Mutating an antibody Fv against 50S ribosomal protein L7

The starting design is an antibody Fv that sits on a bacterial 50S ribosomal protein L7 mainly through its heavy-chain loops. All structures and outcomes here are computed rather than measured, with each effect judged by comparing predicted interfaces.

Target: MSEVDNQKLLALLGLARRAGKLALGFSAVEQLVRKPGRTMVIAASDMGAAQKSKVQRFENLAGLVDDALTGRQMAAAFGREKLVIAGVNDPGFVKGIKKLLDAPSGGA

Starting design: VH: EVQLQESGAELMKPGASVKISCKATGYRFHVWYMEWIKQRPGHSLEWIGEILAVNGRAYYNEKVKGKVTFTADASSNTAYMQLSSLTSEDSAVYYCARGLGDYGYWGQGTTLTVSS VL: DIELTQSPATLSVTPGDSVSLSCRASQSVSTYLHWYQQKSHESPRLLIKYASTRMSGIPSRFSGSGSGTDFTLSINSVETEDFGVYFCQQDKNNRYTFGGGTKLDIK

Computed backbone of the complex, before any changes:
């Protein structure tokens, strides 16, 4: 997982937020995973054990990315004092994240 | 490139148990579901279930409850499907596939023959 | 479970013919419907995802259409490499199901 890939992931999450499609924080993500469709969840790599236990209980995930961004990186990107989890269920943004994770080297 | 390599063909007796493996390369194994699909000769594809390796969460088709157990080993990028109490109804090709609803990558299939 | 009914069960055609394969769902799957091709002794191959999005590398003679409960895979000017079995599959509710398949045979 390269620094460039983390920047691309943050940029894509920023676009999702501007489009009104990004859930930020546990309460919003928990609400999102209960909706129809599959949710892509981004969890901070340095998340605490109790928080990890909550994430492990989520259903209907499109995927779970837990090794890309720290809580500090997520909080800074979205103007929060603390942020350890984000989610999106919009098919276009989910597809974009999957493609980013799937393209380890520049892709063709 | 994404590749899914399954273990070799199995010839088993009724009542036995078997464990089929699917080794993944070319992508981030632990953040994707591994899907398992059954196909009996001349029949359609049947979804057996899936496992998400990062949290070990598995979901099974109700038709296979008690028959199938999924596990995953993130250190070796390998998913496993164990079938127990084998009968002739379990004779089939078993595929692993990567996907979240659409299956773009498939293993080569593992042929299981249960001979009475 | 959402049942998918494919028709016809078998199509016998001459290369160059154009065909349409039907997949009908027992309840709406919106556009969460995918199409696969399986040739003899091979793994399935994803052709079309989300009803109409052709996968990279799939010839343009393949196209998909439909939403809700009625879906169609169209093959313009069938080629000899197209013979095999075609399956539809839904992912609306995370309890994925496949249709019974349509076998495309040479006449």

Numbering runs sequentially along each chain, not by an antibody scheme. In heavy-chain CDR-H1, Arg28 and His30 form a salt bridge and a hydrogen bond with target Asp67, while Val31 and Trp32 rest on target Leu64 and Asp102. In CDR-H2, Leu52 and Val54 cover target Leu61 and Leu64, and Glu50 and Arg57 pair with target Arg38 and Glu59. Heavy-chain Arg98 pairs with target Asp102, and light-chain Asn94 leans on target Arg38. Each mutant is compared with the parent, meaning the best design so far.

1. Heavy-chain Val54→Ala with light-chain Asn94→Asp and Arg95→Gln ranks lower. In the parent, Val54 touches target Leu64 and Asn94 touches target Arg38, while Arg95 has no steady partner. The mutant cannot be placed reliably, so there is no evidence that the new aspartate finds the target's arginine.

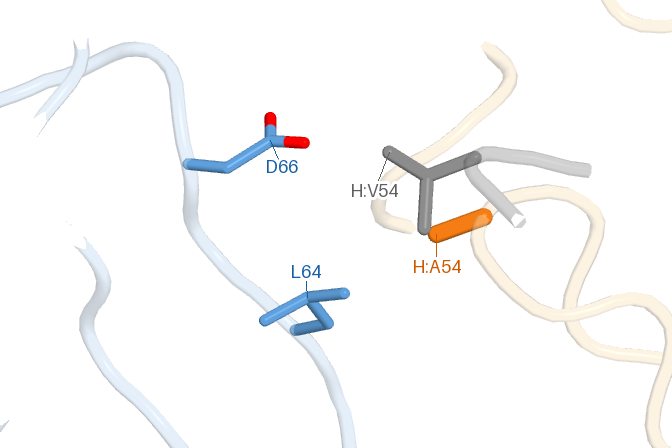
Heavy-chain Val54→Ala near target Leu64 and Asp66, with the old side chain gray, the new one orange and target residues blue. Throughout, dashed lines are the polar contacts of just the one model drawn; the description keeps to bonds found in a majority of the models.

2. With heavy-chain Gly26→Pro, Arg28→Lys and Val31→Pro, predicted affinity falls. Gly26 only grazes target Pro104 in the parent, but Arg28 and Val31 engage target Asp67 and Leu64. Two prolines may constrain CDR-H1 badly, though the new pose is too uncertain to tell.

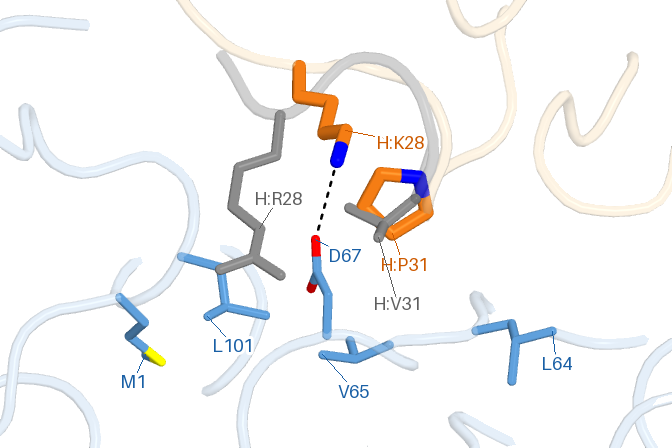
Heavy-chain Arg28→Lys and Val31→Pro near target Met1, Leu64 and Asp67.

3. Heavy-chain Val54→Ala alone comes out ahead in the prediction and becomes the parent. Alanine still reaches target Leu64. Heavy-chain Arg57 gains a hydrogen bond to the backbone of target Gln56, and heavy-chain Arg28 and Leu100 settle against target Asp67 and Asp102. The smaller side chain probably allows a closer fit. This also points to the light-chain pair as the problem in mutant 1.

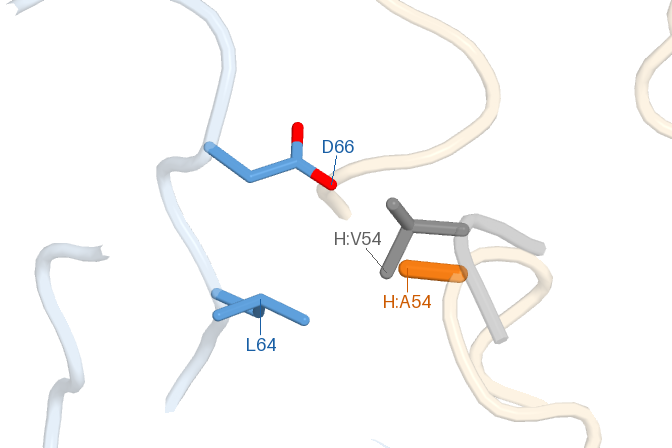
Heavy-chain Val54→Ala beside target Leu64 and Asp66.

4. Light-chain Tyr32→Lys makes the modelled interaction much weaker. The tyrosine lies against target Lys95, so the swap would bring two positive charges together. Repulsion is a plausible cause, but no dependable pose emerges to confirm it.

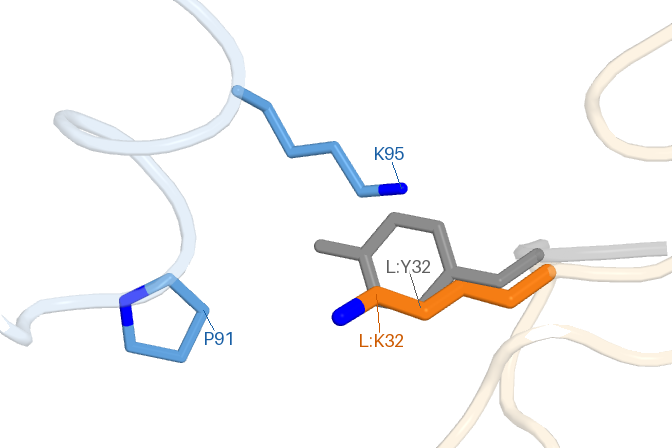
Light-chain Tyr32→Lys overlaid on the parent's pose, near target Pro91 and Lys95.

5. Heavy-chain Tyr33→Glu ranks far lower. The tyrosine covers target Leu61 and Ala62 and hydrogen-bonds to the Leu61 backbone. A shorter, charged side chain presumably cannot fill that role, and the mutant's placement is uncertain.

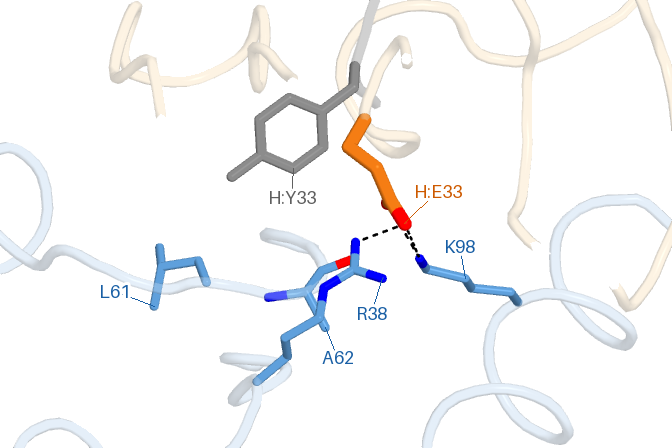
Heavy-chain Tyr33→Glu among target Arg38, Leu61, Ala62 and Lys98.

6. Combining heavy-chain His30→Leu, Tyr33→Glu and Tyr103→Thr raises predicted affinity sharply, and all three carry forward. The pose shifts. Where His30 hydrogen-bonds to target Asp66 in the parent, Leu30 lies against target Leu64 and makes a backbone-to-backbone hydrogen bond with that strand residue. Glu33 forms salt bridges with target Arg38 and Lys98, and heavy-chain Val31 trades target Leu64 for Leu101. Thr103 just brushes target Asp102, whereas Tyr103 has no steady contact. Since Glu33 alone fares badly, its value seems to depend on the accompanying mutations and the new pose.

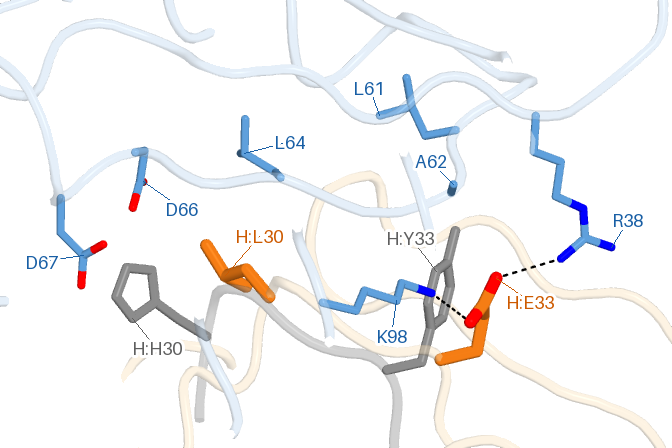
Heavy-chain Tyr33→Glu and His30→Leu with target Arg38, Leu64, Asp66 and Lys98.

7. Heavy-chain Leu30→Phe plus Leu52→Thr comes out far behind in the prediction. Phe30 keeps the backbone bond to target Leu64 but loses the packing. Thr52 stays on target Leu61 and adds a hydrogen bond to its backbone, but lets go of target Gly63. Heavy-chain Trp32 also leaves target Leu101. The added polar bond apparently does not repay the lost packing.

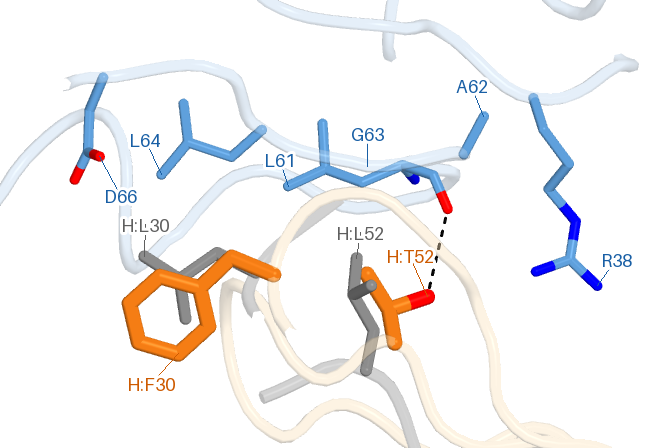
Heavy-chain Leu52→Thr and Leu30→Phe near target Leu61, Gly63 and Leu64.

8. For heavy-chain Val31→Phe, predicted affinity falls steeply. The valine fits against target Val65 and Leu101, a hydrophobic spot that may be too tight for a ring. The mutant gives no trustworthy pose in which to check this.

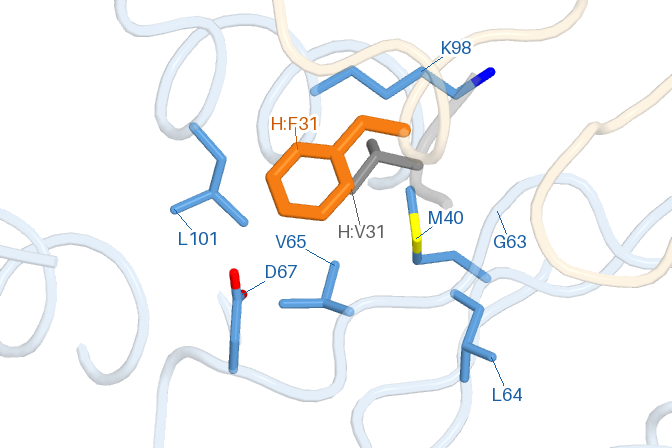
Heavy-chain Val31→Phe among target Met40, Val65 and Leu101.

9. Heavy-chain Arg28→Tyr ranks much lower. Arginine forms a salt bridge with target Asp67 and lies along target Met1 and Leu101. The new contacts are unresolved, but tyrosine cannot supply the charge, which is a likely cost.

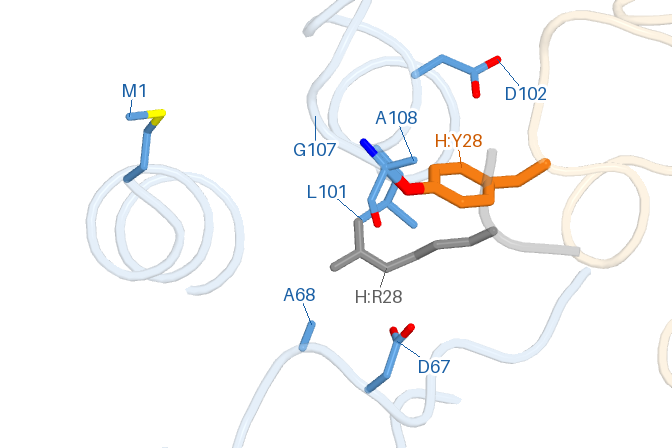
Heavy-chain Arg28→Tyr near target Met1, Asp67 and Leu101.

10. With heavy-chain Val31→Glu and Thr103→Gln plus light-chain Asn94→Arg, the modelled interaction gets far weaker. Thr103 and Asn94 only skim the target in the parent, so suspicion falls on putting a charge against target Val65 and Leu101. With three mutations and no reliable pose, that remains a guess.

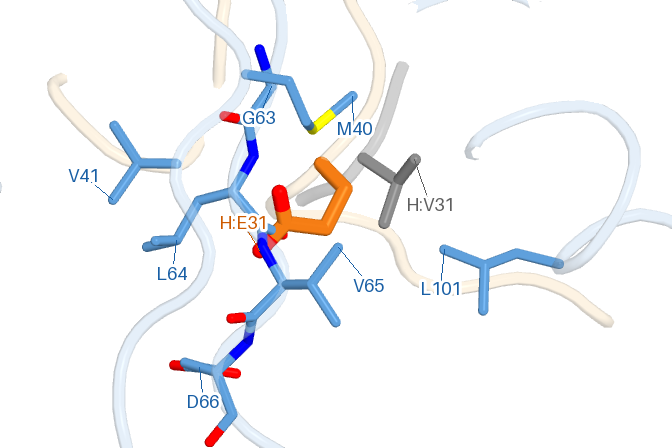
Heavy-chain Val31→Glu overlaid on the parent's pose, near target Val65 and Leu101.

11. Heavy-chain Leu52→Ile with Arg57→Lys ranks higher, giving a new parent. Ile52 keeps target Leu61, while contact with target Gly63 passes to heavy-chain Ala54. Lys57 gives up the arginine's salt bridge to target Glu59, and heavy-chain Trp32 loses target Leu101 and Asp102. These changes are mostly losses and do not explain the gain.

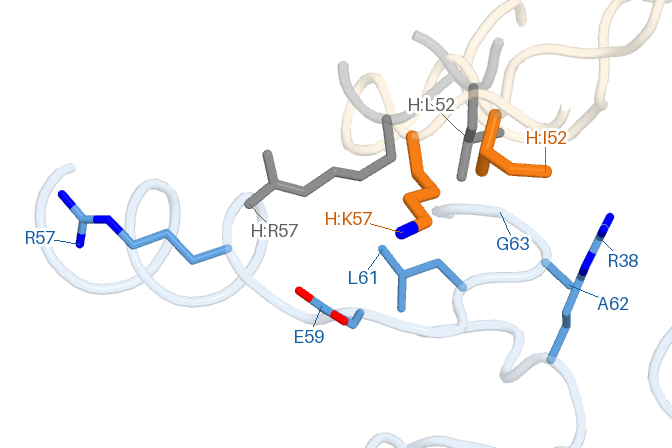
Heavy-chain Leu52→Ile and Arg57→Lys near target Glu59, Leu61 and Gly63.

12. Heavy-chain Arg28→Met, Leu30→Val and Ile52→Val together bring a large fall in predicted affinity. The pose shifts, with Met28 moving to target Asp102 and the salt bridge to target Asp67 gone. Neither new valine holds a steady contact, so these shorter side chains may be unable to anchor the loops on target Leu64 and Leu61.

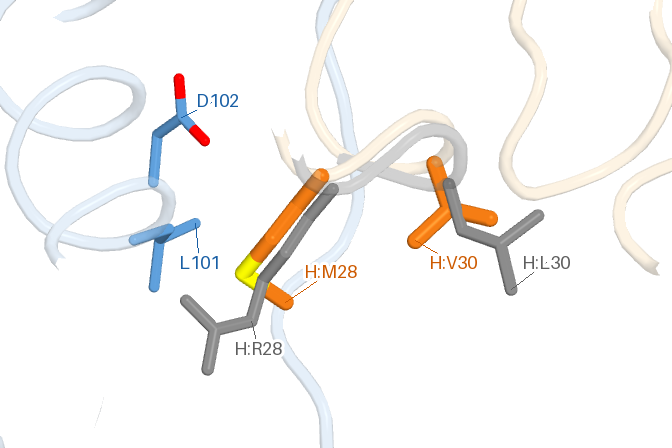
Heavy-chain Arg28→Met and Leu30→Val near target Leu101 and Asp102, with the parent overlaid on the mutant's pose.

13. The mutant carrying heavy-chain Tyr27→Val, Asn55→Pro and Arg98→Tyr ranks far lower. In the parent, Tyr27 is peripheral, Asn55 hydrogen-bonds to the backbone of target Phe58, and Arg98 pairs with target Asp102. Proline cannot donate that bond and tyrosine lacks the charge, which may be why no clear pose appears.

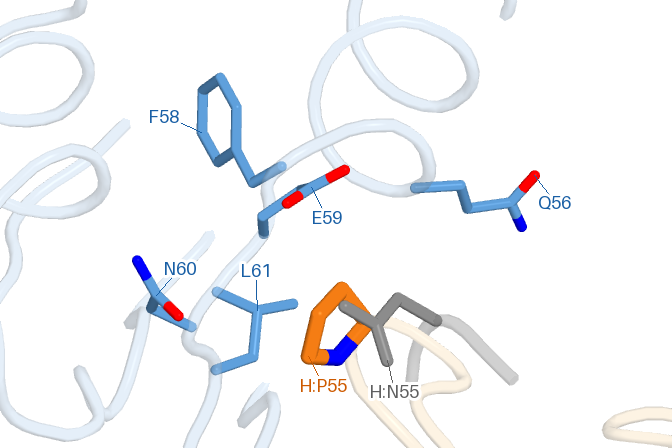
Heavy-chain Asn55→Pro overlaid on the parent's pose, near target Phe58 and Leu61.

14. Heavy-chain Val31→Tyr, Glu50→Gln and Asp102→Glu leave the modelled interaction much weaker. Val31 nestles among target Val65, Lys98 and Leu101, Glu50 pairs with target Arg38, and the heavy chain's own Asp102 hardly reaches target Lys95. Crowding and a lost charge could both contribute, though the mutant's geometry is uncertain.

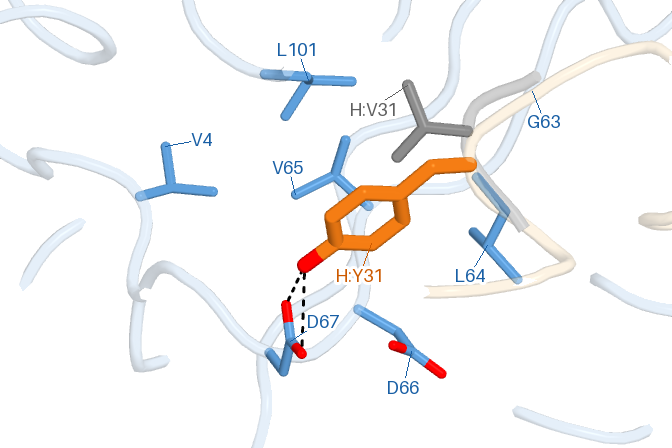
Heavy-chain Val31→Tyr near target Leu64, Val65 and Leu101.

15. Heavy-chain Leu30→Gln lands far behind in the prediction. The backbone bond to target Leu64 survives, but the packing there disappears, as does that of heavy-chain Arg28 and Val31 against target Asp67 and Val65. A new salt bridge from heavy-chain Lys57 to target Glu59 does not compensate. This single mutation suggests that the leucine's hydrophobic side chain matters in its own right.

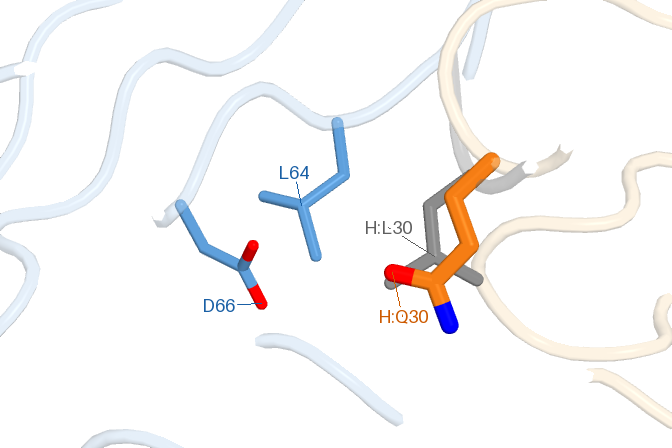
Heavy-chain Leu30→Gln beside target Leu64 and Asp66.

16. With heavy-chain Arg28→Met and Asn55→Ser plus light-chain Tyr50→Phe, predicted affinity falls a long way. Each site keeps some contact but loses a polar bond: respectively, the salt bridge to target Asp67 and the hydrogen bonds to the target's Phe58 backbone and Lys95. Their separate costs are unknown.

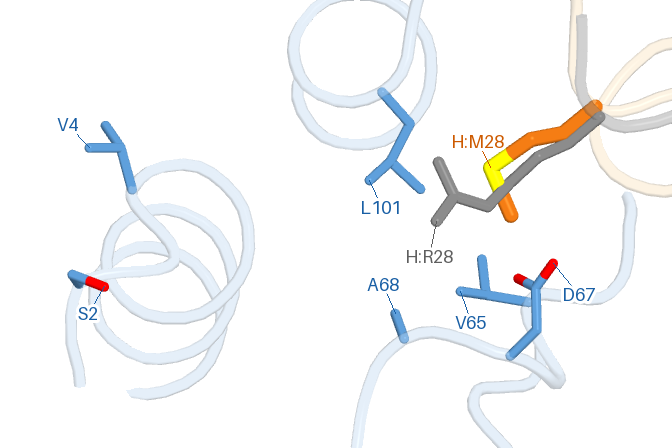
Heavy-chain Arg28→Met near target Asp67 and Leu101.

17. Heavy-chain Arg28→Lys with Asp102→Pro ranks lower. Lysine preserves the salt bridge to target Asp67 but exchanges target Leu101 for Met1. Proline drops a faint contact with target Lys95 and may reshape CDR-H3. Keeping the charge could explain why this loss is smaller than in the mutants carrying Met28 or Tyr28.

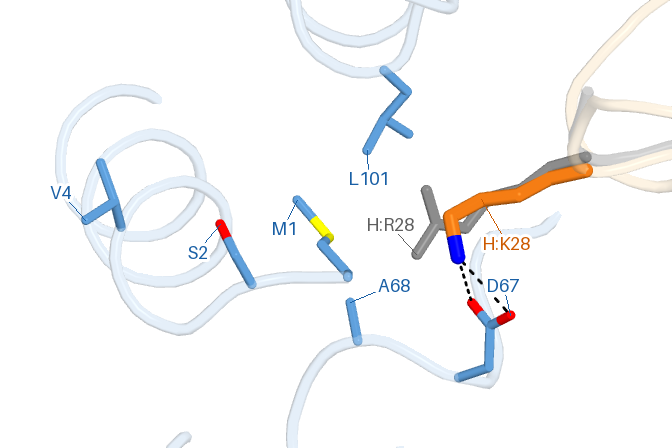
Heavy-chain Arg28→Lys near target Met1, Asp67 and Leu101.

18. Heavy-chain Leu30→His, Ala54→Val and Asp102→Glu come out far behind in the prediction. Val54 adds contact with target Leu61, and Glu102 rests on target Lys95. However, His30 retains only the backbone bond to target Leu64, and heavy-chain Arg28 slips off target Leu101. Given mutant 15, losing the leucine is probably part of the cause.

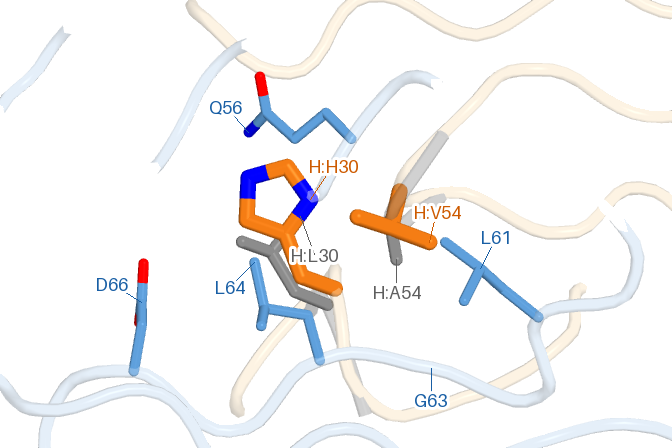
Heavy-chain Ala54→Val and Leu30→His near target Leu61, Gly63 and Leu64.

The best design overall is mutant 11, which ranks far higher than the start and has a confidently predicted interface. It carries heavy-chain His30→Leu, Tyr33→Glu, Leu52→Ile, Val54→Ala, Arg57→Lys and Tyr103→Thr, with the light chain unchanged.

Final design: VH: EVQLQESGAELMKPGASVKISCKATGYRFLVWEMEWIKQRPGHSLEWIGEIIAANGKAYYNEKVKGKVTFTADASSNTAYMQLSSLTSEDSAVYYCARGLGDTGYWGQGTTLTVSS VL: DIELTQSPATLSVTPGDSVSLSCRASQSVSTYLHWYQQKSHESPRLLIKYASTRMSGIPSRFSGSGSGTDFTLSINSVETEDFGVYFCQQDKNNRYTFGGGTKLDIK

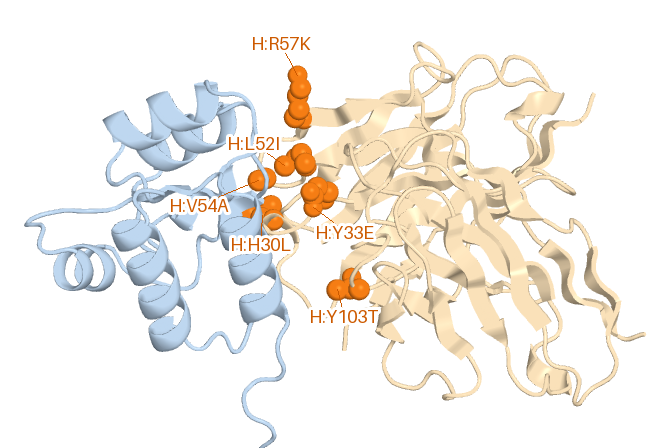
The final complex, with the target pale blue, the binder pale orange and side chains that differ from the start as orange spheres.

The predictions favor a binder that lays aliphatic side chains along target residues 61 to 65 and the nearby helix. On the heavy chain, that means Leu30 on target Leu64 with both packing and a backbone bond, compact Val31 against target Val65 and Leu101, Ile52 on target Leu61, and small Ala54 over target Gly63 and Leu64.

Around that core, they favor matched charges: heavy-chain Arg28 with target Asp67, Glu50 with target Arg38, Arg98 with target Asp102 and, in the shifted pose, Glu33 with target Lys98. Heavy-chain Asn55 and light-chain Tyr50 add hydrogen bonds to the target's Phe58 backbone and Lys95.

Single mutations argue most directly against glutamine at heavy-chain 30, an aromatic ring at heavy-chain 28 or 31, lysine at light-chain 32, and introducing heavy-chain Glu33 by itself. The combined mutants suggest, less directly, avoiding proline or charge at heavy-chain 31 and keeping the polar partners around the core intact.